Interface mutations in a nanobody designed against a putative pre-16S rRNA nuclease

The target, a putative pre-16S rRNA nuclease from unclassified Flavobacteriales, had the sequence: MSKVIGIDYGKKRIGIAISDIDQKIAFPLITVENNKPIEILKKIIESEKVASIVVGVPINLDGSNTDATEMCFKFHLKLKKEFPKINHFVEDERLTSKLAKRFLNQSHKKKQRGNKKNVDKISASIILENFLIGLN

The starting nanobody had the sequence: QVQLQESGGGLVQAGGSLRLSCAASGSIRRIYNVDWDRQAPGKQRELVATISRGGITYYADSVKGRFTISRDNAKNTVYLQMNSLKPEDTAVYYCNAVIKAEGAPPPDYWGQGTQVTVSS

Predicted structure:
């Protein structure tokens, strides 16, 4: 089996999570600036033996699209074009950033709670965890 | 083996409507994202619409407000409602789905296409 990447895509930053090789557990990996993200993902895909990428697509609680919904779909489609030999998925995300902040407040030291980079990669791991649950 | 079959194409006058269907059959465990693409003669295949497993949709600018993608997971079928059709919508329409089937990958499945012709 090979690893799965989860992505929380944003205008300024991209949160990245990765699975174990058995695709059971999601881990926050890194948050990067949204500057040449394809080059960064290419390196991770090659070094970590990645077979699949999941992009979170945000949606309002009422089911309507957010301002970010279209941006995330466009990034997903760009990844399909750039990495045609791996599998590409989207996963519905509601309240993922709020849940990530809650985990930080409960699990991390005070000085880390306001760090947006921690929120982004934790959000990515929540997206990936939801996807991995659906595989089983 | 998983197969996708498009249906519902045909000839229609400009301003008319058609509803395309993409039915998946075989040993299907789960259907993820489903795209409708189209290809006119001599042109590159282009995305028309996509729908996530949870029903979140995205449309190409050229069809926004006229086309609606939807899915019926109980029937393993995805639909494209095409309203206010224009001659430039004339193309072969393909469905493309990421499907978890019995066994290992591959992830992408394509239908054989259905012709849509819009006369002026």
């Amino acid at each position: 089996m090979s690893k799965v990447i989860g992505i929380d895509y944003g205008k300024k930053r991209i949160g990245i999570a990765i699975s174990d090789i058995d695709q059971k557990i999601a881990f926050p990996l890194i948050t990067v600036e949204n500057n040449k993200p394809i080059e960064i993902l290419k390196k991770i895909i090659e070094s970590e033996k990645v077979a699949s990428i999941v992009v979170g697509v945000p949606i309002n609680l009422d089911g309507s699209n957010t301002d970010a919904t279209e941006m995330c779909f466009k990034f997903h489609l760009k990844l399909k074009k750039e990495f045609p030999k791996i599998n590409h998925f989207v996963e519905d995300e509601r309240l993922t950033s709020k849940l990530a902040k809650r985990f930080l407040n409960q699990s991390h030291k005070k000085k880390q709670r306001g760090n947006k980079k921690n929120v982004d990669k934790i959000s990515a791991s929540i997206i990936l965890e939801n996807f991995l649950i659906g595989l089983n | 083996q998983v197969q996708l079959q498009e249906s519902g194409g045909g000839l229609v006058q400009a301003g008319g409507s058609l509803r395309l269907s993409c039915a998946a059959s075989g040993s299907i465990r789960r259907i993820y994202n489903v795209d409708w693409d189209r290809q006119a003669p001599g042109k590159q295949r282009e995305l028309v619409a996509t729908i996530s497993r949870g029903g979140i949709t995205y449309y190409a600018d050229s069809v926004k407000g006229r086309f609606t993608i939807s899915r019926d997971n109980a029937k393993n079928t995805v639909y494209l409602q095409m309203n206010s059709l224009k001659p430039e919508d004339t193309a072969v329409y393909y469905c493309n789905a990421v499907i978890k089937a019995e066994g290992a990958p591959p992830p992408d499945y394509w239908g054989q296409g259905t012709q849509v012709t819009v006369s002026s």

The site comprised a target helix bearing E70, F73, L77 and K80, a strand running from N87 to D92, neighbouring residues such as V57, I59 and N65, and the C-terminal stretch from F131 to N136. Numbering is sequential along each chain, without an antibody scheme, and residues below belong to the binder unless assigned to the target. All structures and outcomes came from computational prediction, and none was measured in an experiment. Each variant was built on, and compared with, the best design so far, termed the incumbent.

The first variant combined N33D in CDR1 with G54Q and I56L in CDR2. The original residues had no assignable contacts, since the starting nanobody could not be placed reliably. The combination was predicted to be strongly advantageous and became the incumbent. D33 lay against target F89 and hydrogen-bonded to the target V90 backbone, Q54 bonded to target E91 and the target D92 backbone, and L56 nestled among target V57, I59, F73 and D92. Polar anchoring beside a hydrophobic contact plausibly settled the pose, although no mutation could be credited individually.

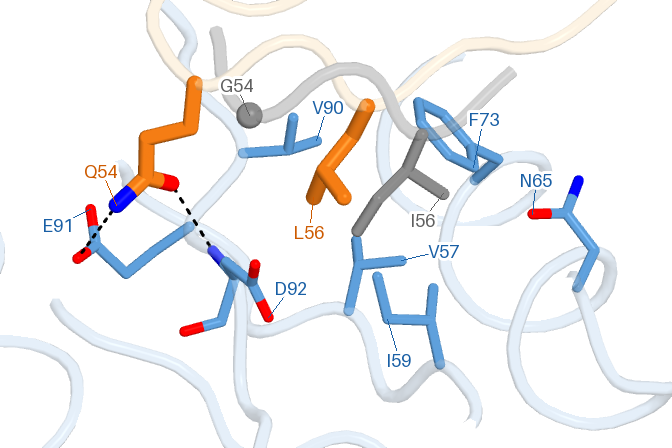
I56L and G54Q near target V57, I59, F73, E91 and D92, with old side chains gray, new ones orange and target residues blue. In every panel, a dashed line is a polar contact in that particular model; some don't hold up in repeat predictions, and the text doesn't count them.

P107G replaced a CDR3 proline that grazed target N87. It was predicted to be advantageous and was carried forward. Glycine made equally marginal contact, so the contacts did not explain the gain; added flexibility may have helped the loop settle.

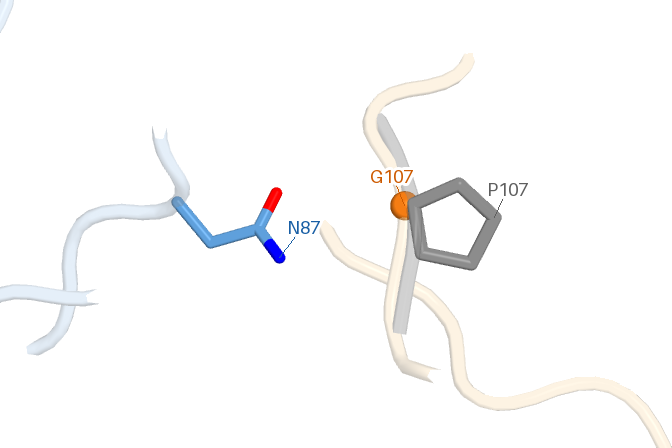
P107G beside target N87.

In CDR1, R29S altered a residue without a stable partner, while Y32F altered one that rested on target F89 and L135 and bonded to the latter's backbone. The pair was predicted to be tolerated, leaving the incumbent unchanged. S29 remained unengaged, and F32 kept the packing without the hydrogen bond, suggesting that the ring mattered more than its hydroxyl.

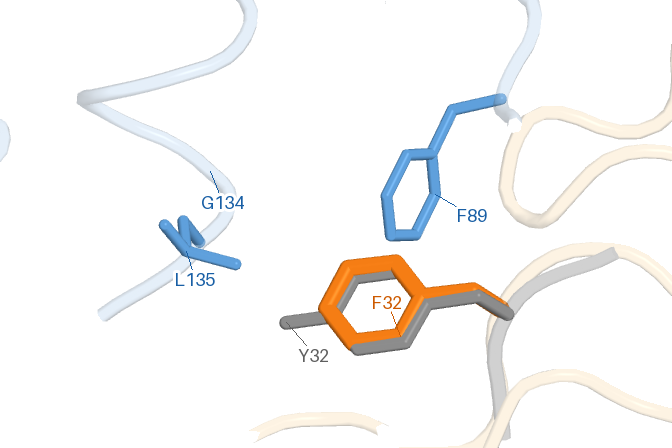
Y32F with target F89, G134 and L135.

L56M and V98Y changed the leucine contacting target V57, I59, F73 and D92 and a CDR3 valine lying on target N87 and F89. This variant was predicted to be damaging and was set aside. M56 additionally reached target V90 and E91, and Y98 retained the valine's partners, but P106 lost its backbone bond to target N87. Either replacement may have fitted awkwardly despite the wider contact.

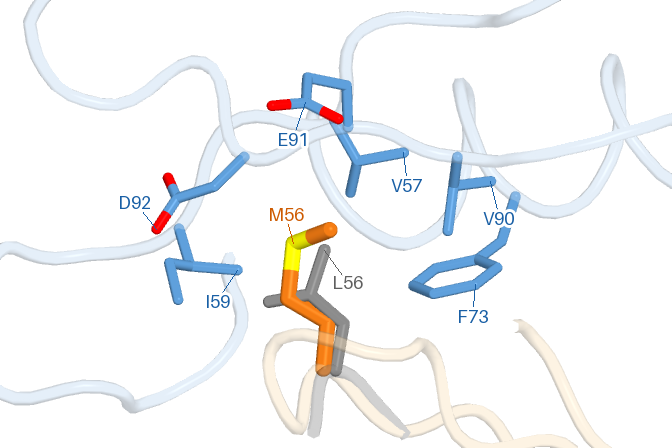
L56M among target V57, I59, F73 and V90 to D92.

D33R was paired with Y58F in CDR2. The aspartate had bonded to the target V90 backbone, and the tyrosine had covered target E70, F73 and L77. The predicted effect was severely damaging. F58 preserved that packing, whereas R33 bonded to the target H88 backbone and pressed against target K80. Repulsion between these positive side chains was a likely cause, perhaps compounded by D61 approaching target E70.

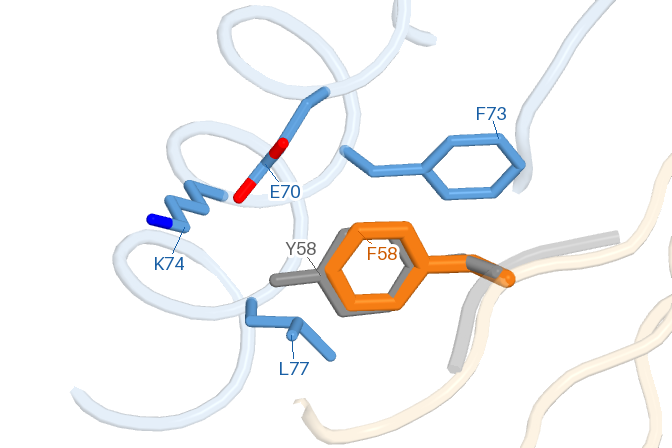
Y58F against target E70, F73, K74 and L77.

The next variant carried R29T, Q54R and T57S. R29 had no lasting contact, Q54 bonded to target E91 and D92, and the T57 backbone bonded to target N65. Together the mutations were predicted to be strongly damaging. R54 formed a salt bridge with target E91 but relinquished target D92, while S57 lost the backbone bond and L56 left target F73. Charge pairing may have been a poor substitute for glutamine's fit along the strand.

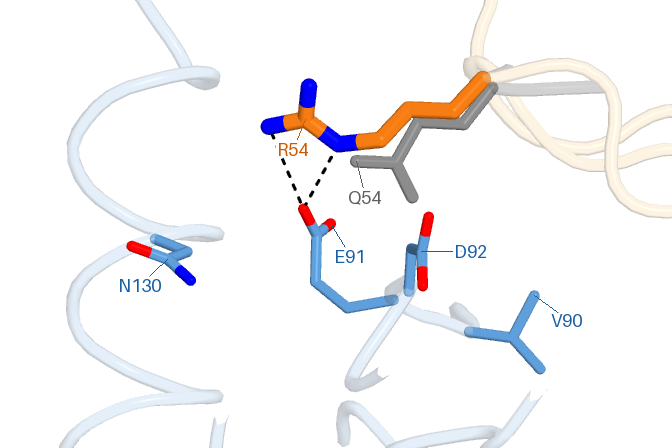
Q54R near target V90, E91, D92 and N130.

R30T and T57Y replaced an arginine bonded to the target G134 backbone and the threonine bonded to target N65. They were predicted to be tolerated and were not retained. T30 had no steady partner, while Y57 kept the backbone bond and added packing against target N65. The arginine's bond was apparently dispensable or compensated.

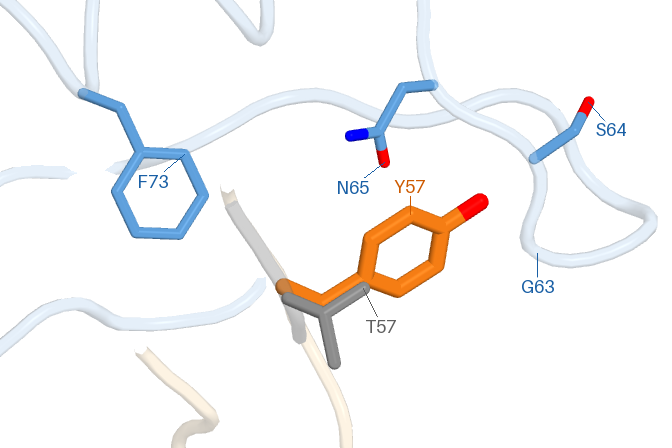
T57Y beside target G63, S64, N65 and F73.

T50L, L56T and Y58K all changed CDR2 residues touching target F73, with L56 also meeting target V57, I59 and D92, and Y58 target E70 and L77. This set was predicted to be highly damaging. L50 stayed on target F73, T56 hydrogen-bonded to target D92 but left target V57, and K58 left target L77 and paired with target E70, which lost its bridge to binder K64. The new polar contacts probably repaid little of the lost hydrophobic packing.

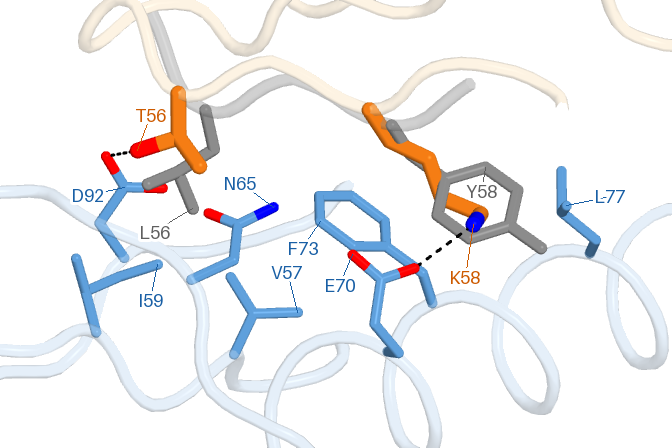
L56T and Y58K with target V57, I59, E70, F73, L77 and D92.

Y32F was then made alone, at the tyrosine contacting target F89 and L135. Predicted to be tolerated, it did not displace the incumbent. Phenylalanine retained both partners and reached target F131, supporting the inference that the hydroxyl's bond was expendable.

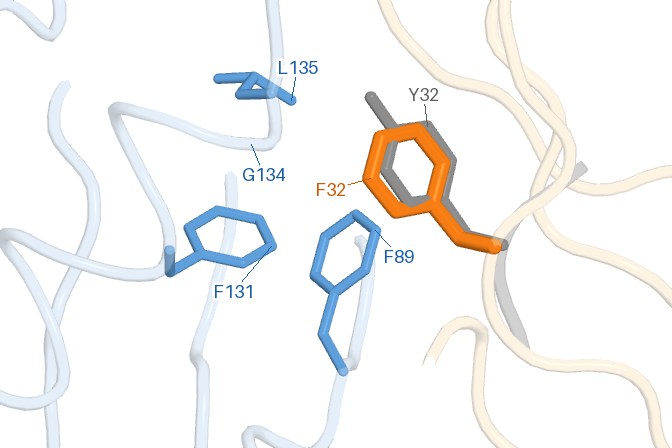
Y32F among target F89, F131, G134 and L135.

S52L enlarged a CDR2 serine that only brushed target V90. This single mutation was predicted to be severely damaging. Leucine packed against target F73 and V90, while D33 switched from the target V90 backbone to target H76 and K80, and Y32 parted from target L135. The position probably offered too little room for leucine without disturbing the surrounding fit.

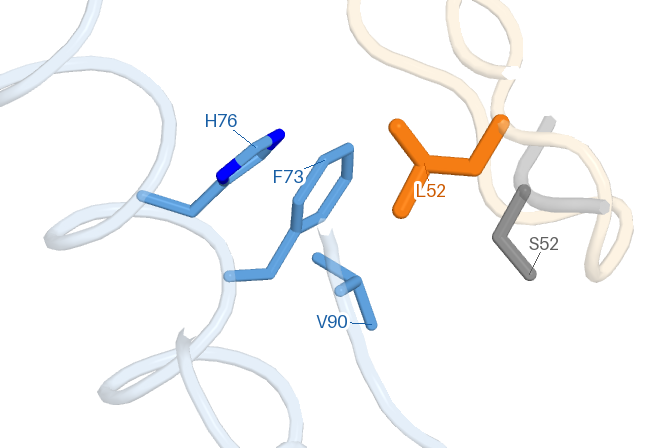
S52L near target F73, H76 and V90.

R30G and Y58E removed the arginine bonded to target G134 and the ring spanning target E70, F73 and L77. The variant was predicted to be tolerated and was not adopted. G30 was unengaged, but E58 still lay on target F73 and L77, and T50 gained contact with target L77. D33 and Y32 changed contacts as they had with S52L, so those shifts alone could not explain that earlier penalty.

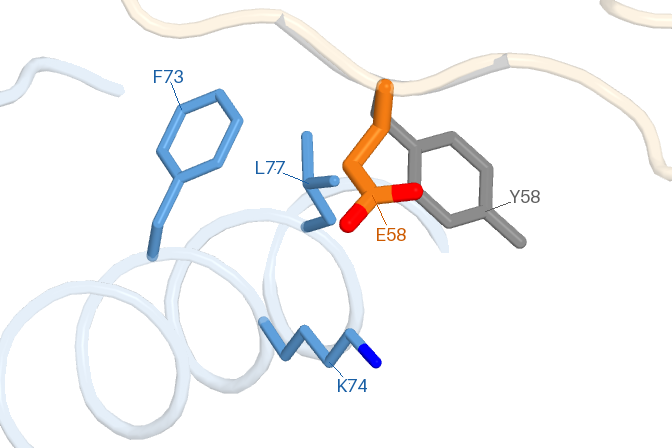
Y58E with target F73, K74 and L77, the old binder superimposed on the new pose.

L56V accompanied Y58F, shortening the leucine that met target V57, I59, F73 and D92 and trimming the tyrosine on target E70, F73 and L77. The outcome was predicted to be damaging. V56 held only target I59 and D92, and F58 lay on target T69 and F73. Valine may have been too short to fill the leucine's space.

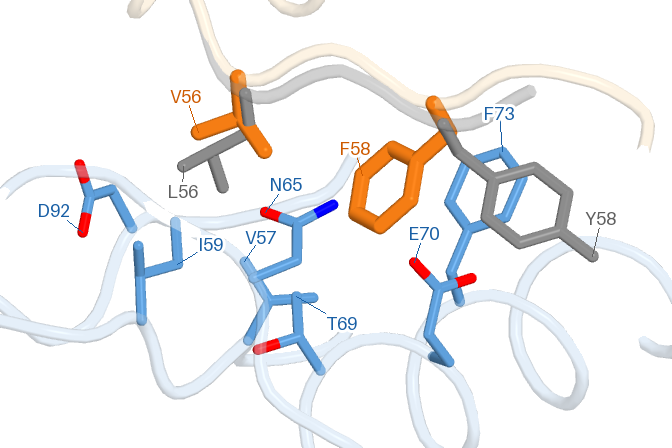
L56V and Y58F near target V57, I59, T69, E70, F73 and D92.

By itself, Y58F removed only the hydroxyl from the ring on target E70, F73 and L77. It was predicted to be tolerated, and the incumbent stood. F58 kept these partners and added target K74, which pointed to L56V and D33R as the likely liabilities in the earlier pairings.

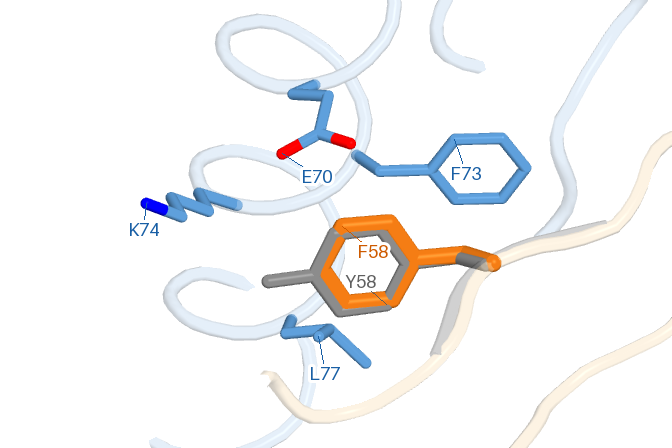
Y58F alongside target E70, F73, K74 and L77.

R29S, D33N and Q54R changed the unengaged arginine and the residues bonded along target V90 to D92. In combination they were predicted to be damaging. N33 bonded instead to target H76 and the target H88 backbone, R54 bridged to target E91 without holding target D92, and Y32 left target L135. Releasing the strand at both 33 and 54 may have been responsible, though neither mutation was isolated.

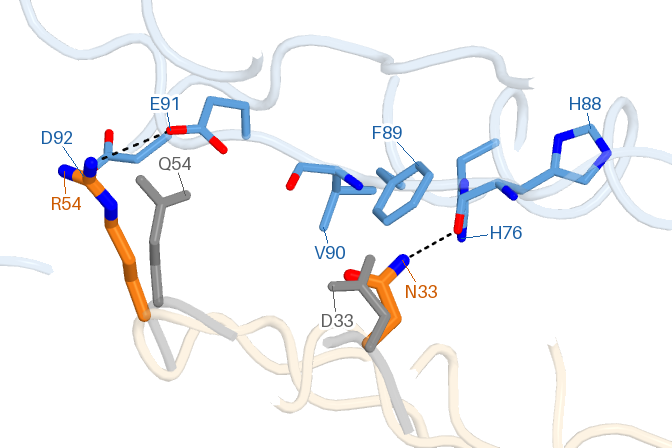
D33N and Q54R with target H76 and H88 to D92.

In CDR3, P106R and D108T replaced a proline whose backbone bonded to target N87 and an aspartate that skimmed target P84, I86 and N87. The pair was predicted to be advantageous and became the incumbent. R106 kept the backbone bond, bonded to target Q23 and leaned on target L135, while T108 bonded to target N87 through both backbone and side chain. These gains, with a new bond from R53 to the target V90 backbone, apparently outweighed the loss of L56's contact with target F73 and T57's bond to target N65.

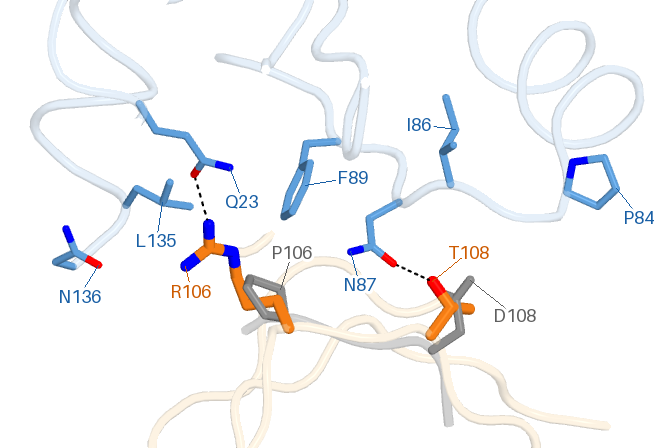
P106R and D108T near target Q23, P84, I86, N87 and L135.

D33L, T50I and N96W followed. D33 had engaged target F89 and V90, T50 had touched target F73, and N96 in CDR3 had scarcely reached target K80. The variant was predicted to be severely damaging, and no reliable pose remained from which to read contacts. Loss of a polar anchor, crowding by larger side chains, or both could have accounted for this.

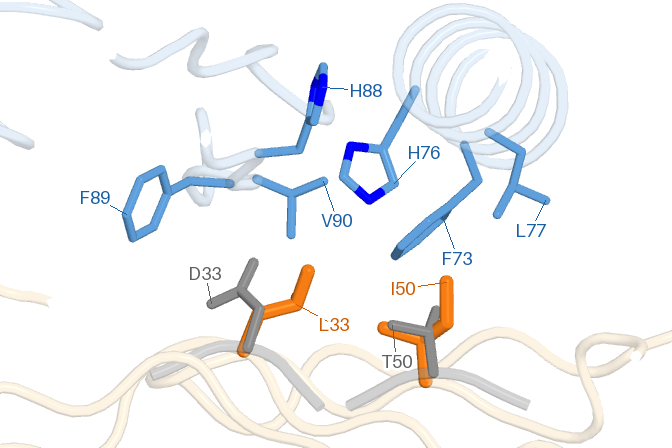
D33L and T50I with target F73, H76, L77 and H88 to V90.

Y32R and L56F exchanged the tyrosine on target F89 and L135 and the leucine on target V57 and D92. Their joint effect was predicted to be strongly damaging, and the nanobody could not be positioned with confidence. Arginine may have suited the nonpolar patch poorly, or phenylalanine may have overfilled the leucine's site.

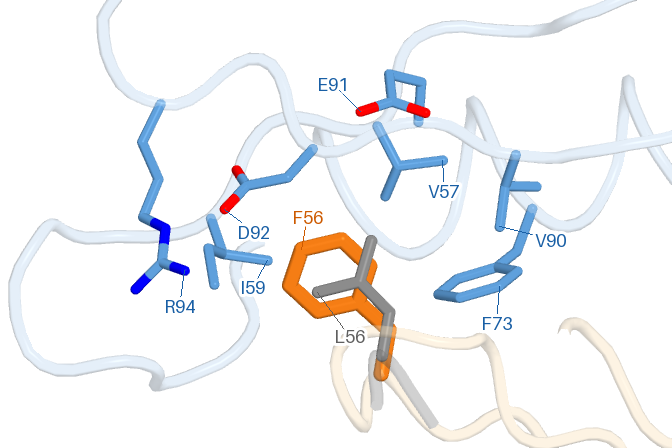
L56F among target V57, I59, F73, D92 and R94.

D35E lengthened a CDR1 aspartate salt-bridged to target K80, and T57L replaced a threonine now only glancing target N65 and F73. The pair was predicted to be tolerated and was not kept. E35 preserved the bridge and L57 remained peripheral, while Y58 gained a bond to target E70 and T50 left target F73. Either acid seemed able to reach the lysine.

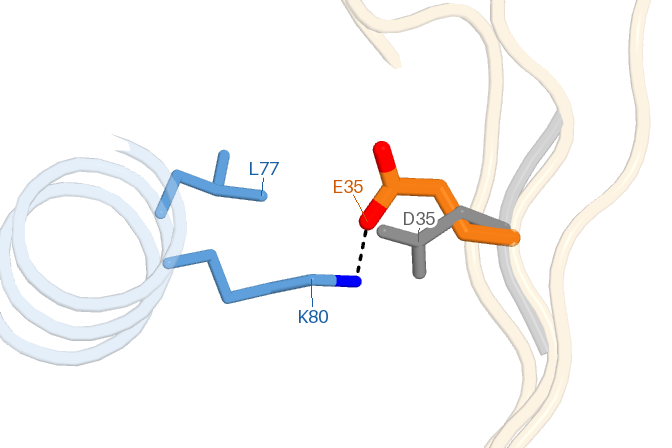
D35E beside target L77 and K80.

The best design overall carried N33D, G54Q, I56L, P106R, P107G and D108T. Together these were predicted to be strongly advantageous over the start and gave a confidently modelled interface. Its sequence was: QVQLQESGGGLVQAGGSLRLSCAASGSIRRIYDVDWDRQAPGKQRELVATISRQGLTYYADSVKGRFTISRDNAKNTVYLQMNSLKPEDTAVYYCNAVIKAEGAPRGTYWGQGTQVTVSS

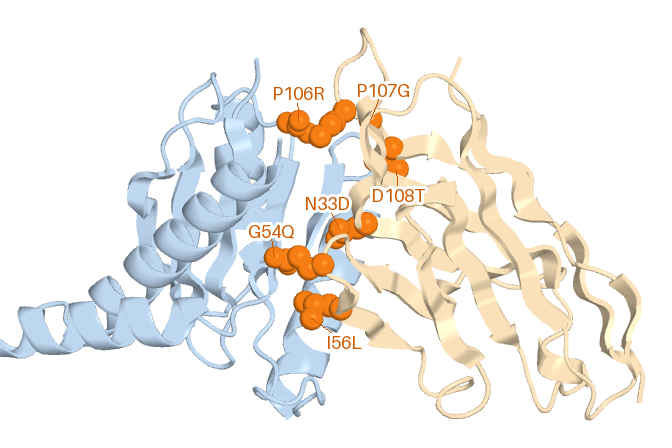
The whole final complex, with the target pale blue, the binder pale orange and side chains differing from the start as orange spheres.

The predictions favoured a binder that hydrogen-bonded along the target strand and packed against the nonpolar surfaces beside it. D33 and Q54 held the target backbone at V90 and D92, R53 paired with target E91, and R106 and T108, flanking a glycine, engaged target N87. Packing was best served by leucine at 56 near target V57 and an aromatic ring at 32 on target F89 and L135, supported by V98 on the strand and L47, T50 and Y58 on the helix. Position 58 also accepted phenylalanine or, alongside R30G, glutamate. An acid at 35 complemented target K80, and K64 complemented target E70, whereas positions 29, 30 and 57 allowed some latitude.

The clearest single change to avoid was leucine at 52, where the predictions preferred the small serine. They also disfavoured variants that replaced D33, notably with a positive charge near target K80, or that carried arginine at 54 or a shorter, longer or aromatic residue at 56, although that evidence came from combined mutations. Added bulk or a new salt bridge was not in itself enough to improve the predicted interface.